Engineer: What surface of the target does this binder cover?

Analyst: It covers a largely hydrophobic helix near the N-terminus and a neighboring patch of loops and strands with several charged side chains. The target is a DUF4189 domain-containing protein from Comamonadaceae, possibly just one domain of it. Nothing is measured in a lab: the structures are computed, and each effect is called from how a prediction rates the interface.

Engineer: The target sequence is MHAYTSIAQRLSLALLMCCGAVQPTVAQVYRSQTQAFAGPPNAQLVSFAALKKMTSIGIENFKPYRVSALLNARDQGIDALCEQIGYNGYCASDVPRVYLEIKLDSTEKRGQLYDLRGQRGAAICATVVSTPRNVNGNMNLIDFTLGACH

The starting design, a 93-residue minibinder with three helices, is MPGYEEYSPESKKFIDLVQEVYVKTLRYYVEVKGNGTLTPEVLERIIESLKIQQELILEFMEEIDVEKDEDALIELVIDYADVIAYLEKVKSQ

The predicted pose of the binder on its target:
Amino acid sequence: MHAYTSIAQRLSLALLMCCGAVQPTVAQVYRSQTQAFAGPPNAQLVSFAALKKMTSIGIENFKPYRVSALLNARDQGIDALCEQIGYNGYCASDVPRVYLEIKLDSTEKRGQLYDLRGQRGAAICATVVSTPRNVNGNMNLIDFTLGACH
Amino acid sequence: MPGYEEYSPESKKFIDLVQEVYVKTLRYYVEVKGNGTLTPEVLERIIESLKIQQELILEFMEEIDVEKDEDALIELVIDYADVIAYLEKVKSQ
Repeated sequence: MHAYTSIAQRLSLALLMCCGAVQPTVAQVYRSQTQAFAGPPNAQLVSFAALKKMTSIGIENFKPYRVSALLNARDQGIDALCEQIGYNGYCASDVPRVYLEIKLDSTEKRGQLYDLRGQRGAAICATVVSTPRNVNGNMNLIDFTLGACH
Repeated sequence: MPGYEEYSPESKKFIDLVQEVYVKTLRYYVEVKGNGTLTPEVLERIIESLKIQQELILEFMEEIDVEKDEDALIELVIDYADVIAYLEKVKSQ
């Protein structure tokens, strides 16, 4: 039986394969030390209504957006963004929602999301992106900060 | 990830690692696409990296006997397959 360590090393090498042929730059080194793969520089700030509309009419894959919204976190079994929380702590049944796939790139960031357990939903600035795996207008949550977007 | 809290410690550790590598790879693609540094050579390296990552998930499934955790690992494999197919189409255009 192969050890987890061997597979983990090979996964790390696969990541370096896509980025390892890129010569280090000051900007790339800075990102590696302070914030690994920080959000894309072109993450457009949009309103929740605009985001929801884009998901229904066709949204470009791999183009990120930032949005202020309330988070219905995973401790209720469903992760979603919306503008109104109902009496059970979930998004209200008659308001638009964007369901999330959690795609955070560190255990620390995933732990921060886990700590958001309110029945009333936490206000966050979410960075979201669509990939071909997303269906029915859901989005990947790739980053967030507490509070509304600036 | 549904049911993550109930996976074996070994599967949790692997899933965390794969998700980190996968998301960093996707964020890299988003970055190079958005800042105009995506070349055919960079795209090819990203695709090949994703294929290797996917193969390692399949290898993990075969190397450890954690049948109860198979659904999560299969979902990861499917995620990779869909993204790879998309990027292969981008490459061919």

What does K13E do in the binder's first helix?

Analyst: It is predicted to be tolerated, with no real change. Lysine and glutamate both rest against target Y4, so the charge here seems to matter little. The starting design remains the parent, the best design so far.

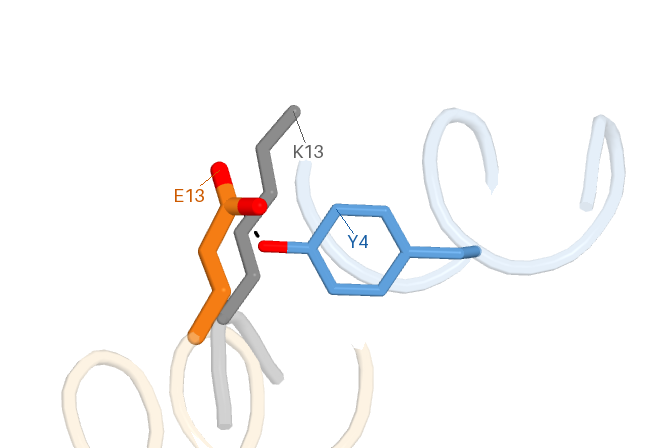
Binder mutation K13E beside target Y4, with the old side chain gray, the new one orange and target residues blue. Each close-up shows one of several predicted models, with close polar atoms joined by dashes; the description keeps to bonds found in a majority of the models.

Engineer: What about K13E together with V30L and Y86L?

Analyst: This mutant scores below the parent. Binder E13 no longer holds against target Y4, and L30 keeps target F62 and P64 but loses P40. In the third helix, L86 retains the tyrosine's partners. Since K13E alone is neutral, the other two mutations or the combination are the likelier cause.

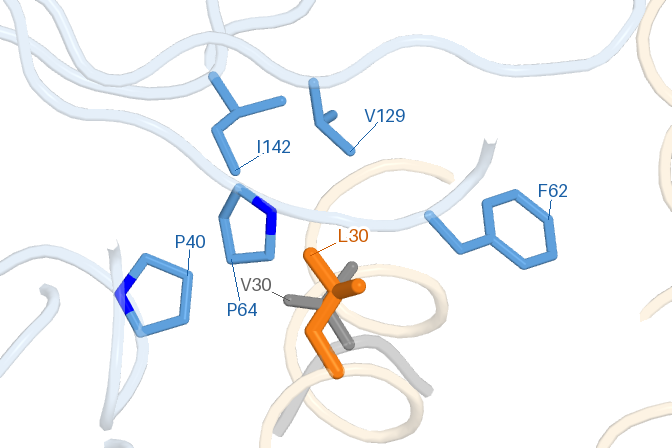
V30L with target P40, F62, P64, V129 and I142.

Engineer: How do N35V, E48I and L56A fare?

Analyst: The predicted effect is negative. Binder position 35 still only grazes target N42, and 48 stays on target M17. In the second helix, L56 lies against target I7, R10 and L11, whereas alanine reaches only L11. That lost hydrophobic cover is a plausible cause, though it isn't isolated.

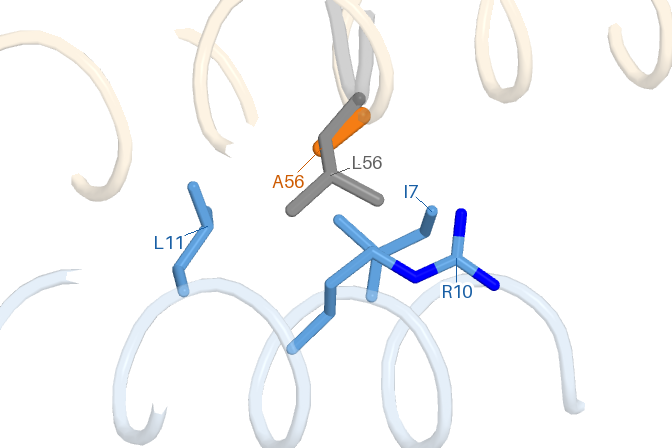
L56A with target I7, R10 and L11.

Engineer: And I64F, in the loop after the second helix?

Analyst: The mutant is predicted to bind more tightly and becomes the parent. The isoleucine has no lasting contact with the target, but phenylalanine reaches target A3 and Y4, and binder F60 also settles on Y4. The larger ring probably extends the hydrophobic interface to the start of the target's helix.

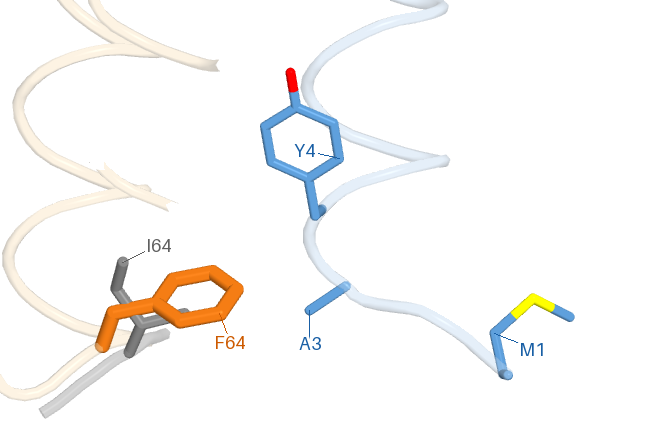
I64F with target M1, A3 and Y4.

Engineer: What happens with I78E in the third helix?

Analyst: It scores level with the parent, which stays. Binder I78 lies against target R133, and glutamate forms a salt bridge with it instead. Binder E75 loses its own bridge to that arginine, so one ion pair may simply replace another.

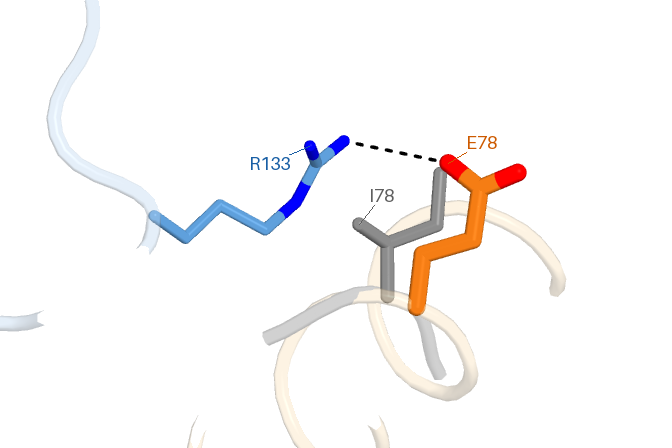
I78E with target R133.

Engineer: What comes of E10L, V30I and A81G?

Analyst: They are favored by the calculation, and all three carry forward. Binder E10 only brushes target Y4, while leucine sits against it, a natural partner for an aromatic ring. Binder I30 keeps the valine's contacts with target F62 and P64, and position 81 has no stable target contact either way. The added packing on Y4 may help, but no single mutation can be credited.

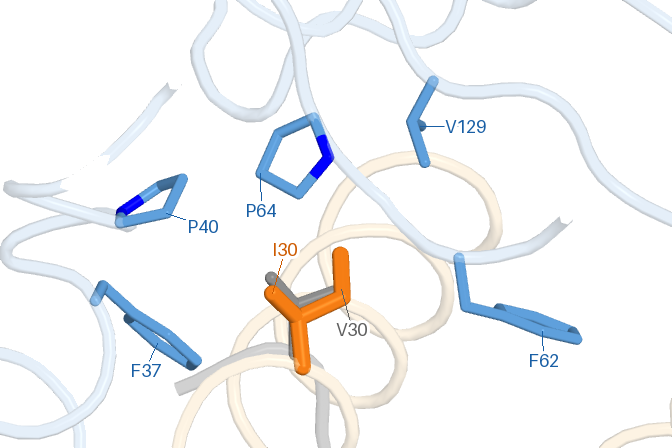
V30I with target F37, P40, F62, P64 and V129.

Engineer: How about L17K, L43I and E48K?

Analyst: The predicted effect is neutral, so the parent is unchanged. Binder K17 gives up the leucine's contact with target A8, but keeps L11 and hydrogen-bonds to S12. Lysine's long carbon chain may partly stand in for leucine. Binder position 43 stays off the interface, and 48 remains on target M17 despite the charge reversal.

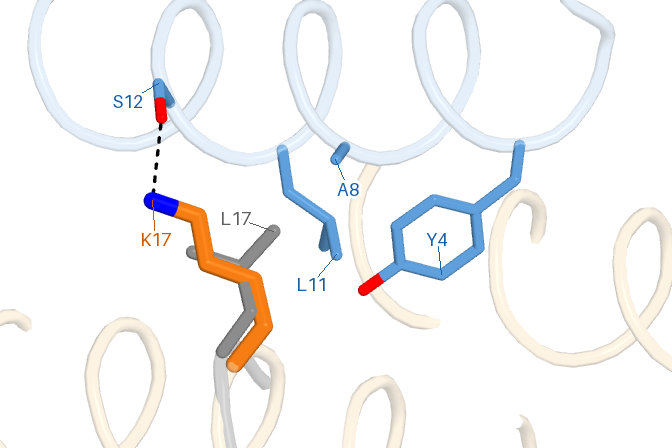
L17K with target Y4, A8, L11 and S12.

Engineer: What does L26F do in the first helix?

Analyst: It is predicted to be damaging. The phenylalanine keeps the leucine's contact with target F62 and adds I142. Elsewhere, though, binder D16 loses its salt bridge to target R110, and binder Y22 leaves target K103. The ring may be too bulky to let the helix sit as before.

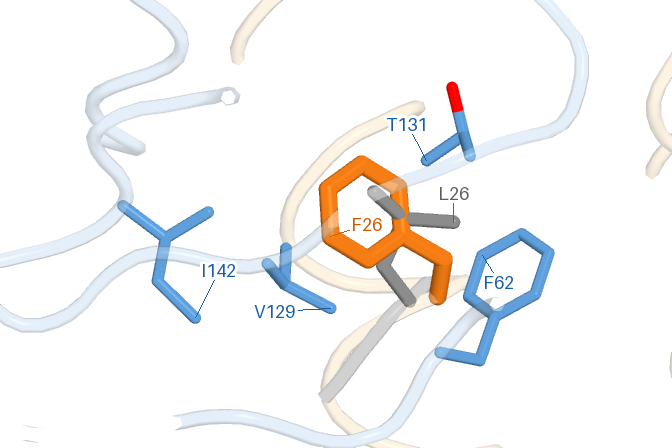
L26F with target F62, V129, T131 and I142.

Engineer: And the combination of E20D, Y28F and Q53M?

Analyst: That mutant is predicted to bind much more weakly. Binder D20 stays on target D105 and gains a salt bridge with R110. However, binder position 28 moves from target C18 and C19 to A36, and 53 from target L11 to V29. Other contacts with target Y4, A8 and L11 also go, suggesting a disturbed fit along the target's helix.

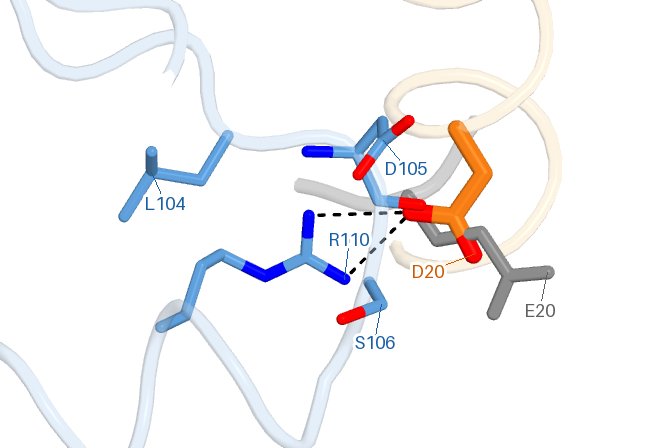
E20D with target L104, D105, S106 and R110.

Engineer: What about E31D alone?

Analyst: It is predicted to be tolerated without any gain, and the parent stays. Binder E31 hardly reaches target A36, and the shorter aspartate has no consistent contact, so there seems little to lose here.

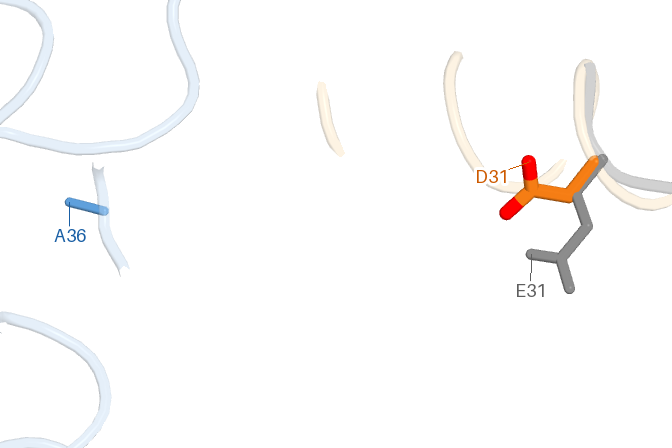
E31D with target A36.

Engineer: How does the mutant with E5Y, L17W and S49W do?

Analyst: It is disfavored by the calculation. Binder position 5 loses target Y114, and W17 trades target A8 and L11 for L15 and C18. Binder S49 hydrogen-bonds to the backbone of target A14 and touches C18, whereas tryptophan lands on target Y30. The binder changes pose, and its L10, K13 and F14 all leave target Y4. The two large rings may not fit against the target's helix.

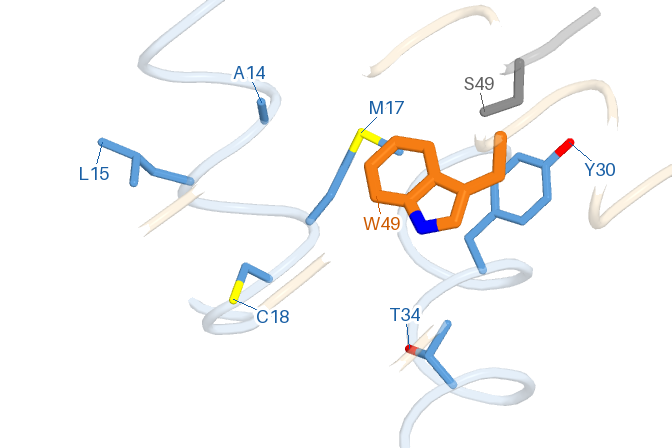
S49W with target A14, L15, M17, C18, Y30 and T34.

Engineer: What is the effect of E20K, Y22F and E75N?

Analyst: The prediction is negative. Binder position 20 swaps contact with target D105 for a hydrogen bond to T107, and F22 loses the tyrosine's contact with target K103. Binder N75 only hydrogen-bonds to target R133, where glutamate makes a salt bridge. Any of these could contribute.

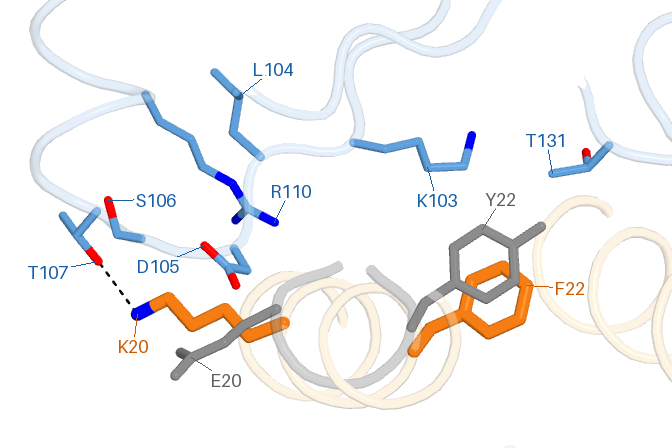
E20K and Y22F with target K103, L104, D105, S106, T107, R110 and T131.

Engineer: And V23L, E48Y and Y86F?

Analyst: Together they score below the parent. Binder L23 keeps target K103 and D105 but exchanges I142 for L104. Binder Y48 remains on target M17, and F86 on target N61, F62 and P132. Such modest contact changes don't explain the drop.

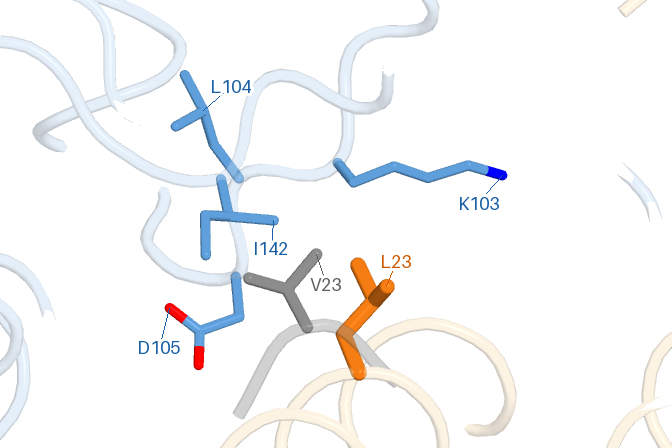
V23L with target K103, L104, D105 and I142.

Engineer: What follows from K24L, F60L and D82N?

Analyst: They are predicted to be severely damaging. Binder K24 spans target L15, F37 and D105, while leucine keeps only L15 and picks up target Y30. Binder position 60 moves from target Y4 to I7, and N82 just skims target P132 and R133, which the aspartate lies against. Two charges near oppositely charged target residues disappear along with an aromatic contact, so the cost may be shared.

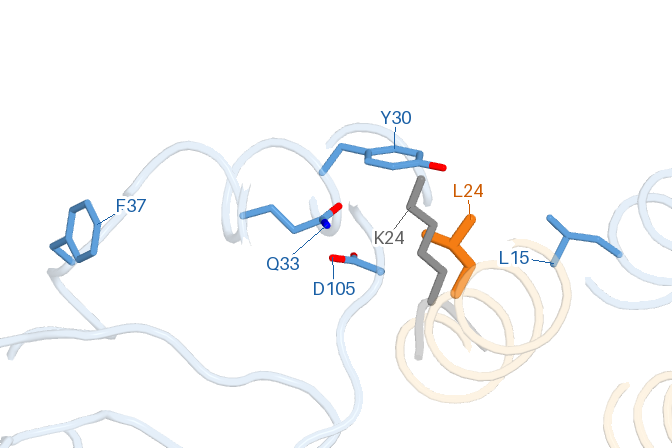
K24L with target L15, Y30, Q33, F37 and D105.

Engineer: What does L17A do by itself?

Analyst: This mutant is predicted to bind more weakly. Binder L17 covers target A8 and L11, while alanine scarcely reaches L11. With lysine tolerated and tryptophan disfavored, both alongside other mutations, the position appears to suit a side chain with reach but moderate bulk.

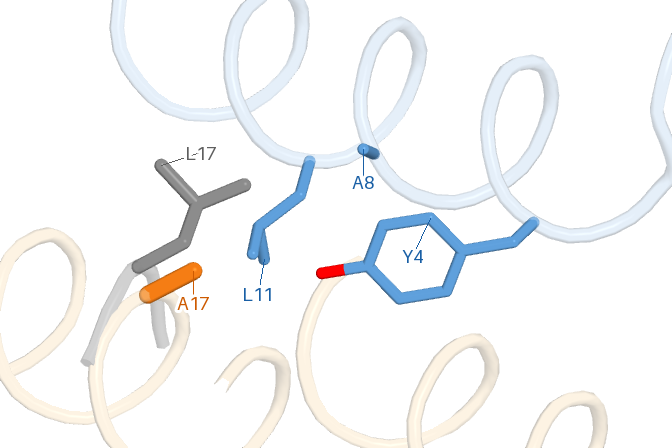
L17A with target Y4, A8 and L11.

Engineer: How about D16E, D79L and Y86L?

Analyst: The mutant scores far below the parent. Binder E16 loses the aspartate's salt bridge to target R110. Binder L79 gives up the bridge to target K103 and rests on R133, and L86 loses target N61. Removing two ion pairs is a likely cost, even though D79L also takes a negative charge away from nearby target E101.

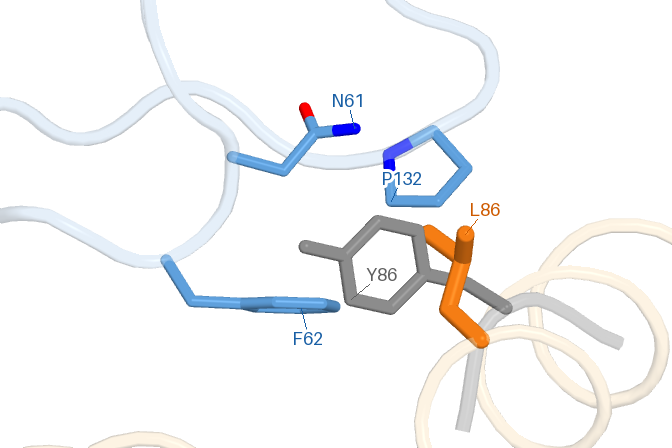
Y86L with target N61, F62 and P132.

Engineer: And Q19M, Y28H and R45K?

Analyst: They are predicted to be advantageous, and this mutant becomes the parent. Binder M19 stays against target K103 but loses the glutamine's hydrogen bond to the backbone of target I102. Binder H28 keeps target C19 and leaves C18, where binder K45 now makes firmer contact than the arginine does. Binder F14 also gains target L11. The fit along the target's helix may be better, but these exchanges don't clearly explain the gain.

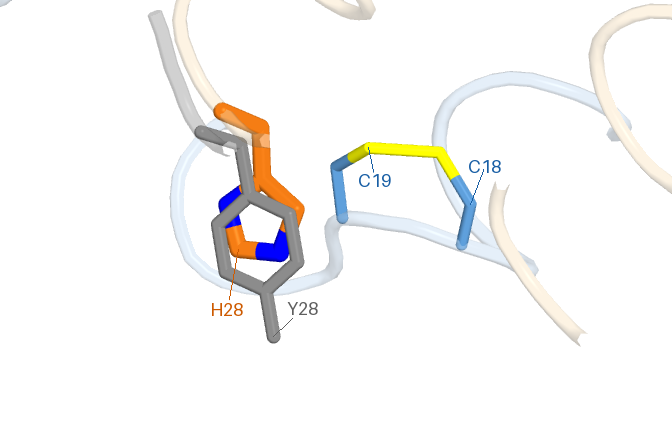
Y28H with target C18 and C19.

Engineer: Which design comes out best overall?

Analyst: That last mutant, which carries E10L, Q19M, Y28H, V30I, R45K, I64F and A81G. It scores far above the start, and its predicted interface is confident.

Its sequence is MPGYEEYSPLSKKFIDLVMEVYVKTLRHYIEVKGNGTLTPEVLEKIIESLKIQQELILEFMEEFDVEKDEDALIELVIDYGDVIAYLEKVKSQ

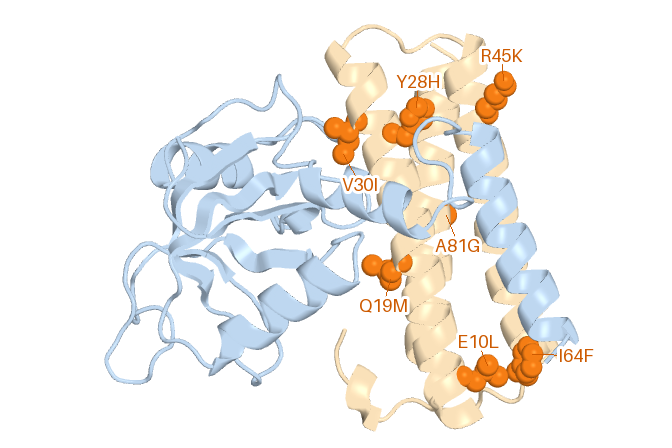
The whole final complex, with the target pale blue, the binder pale orange and side chains that differ from the start as orange spheres.

Engineer: So what does this target want from a binder?

Analyst: The predictions favor hydrophobic cover along the target's N-terminal helix. Binder L10, F14, F60 and F64 gather around target Y4, while binder L17, I52 and L56 cover the stretch from target I7 to M17. The clearest evidence, from single mutations, supports an aromatic ring at 64 and more reach than alanine at 17. A small polar side chain at binder position 49 can hydrogen-bond to the target's backbone.

Around target F62, the favored design has medium aliphatic side chains at binder positions 26, 30 and 83, with tyrosines at 29 and 86. It also matches charges: binder K24 and R27 lie at target D105, and binder E75, D79 and D82 near target K103 and R133. Binder positions 13, 31 and 78 accept the acidic replacements tried, without benefit.

The predictions disfavor phenylalanine at binder position 26 and alanine at 17. On the less direct evidence of combined mutations, they also argue against tryptophans at 17 and 49, shortening L56, replacing Y86, and removing the charges at 24, 75, 79 and 82.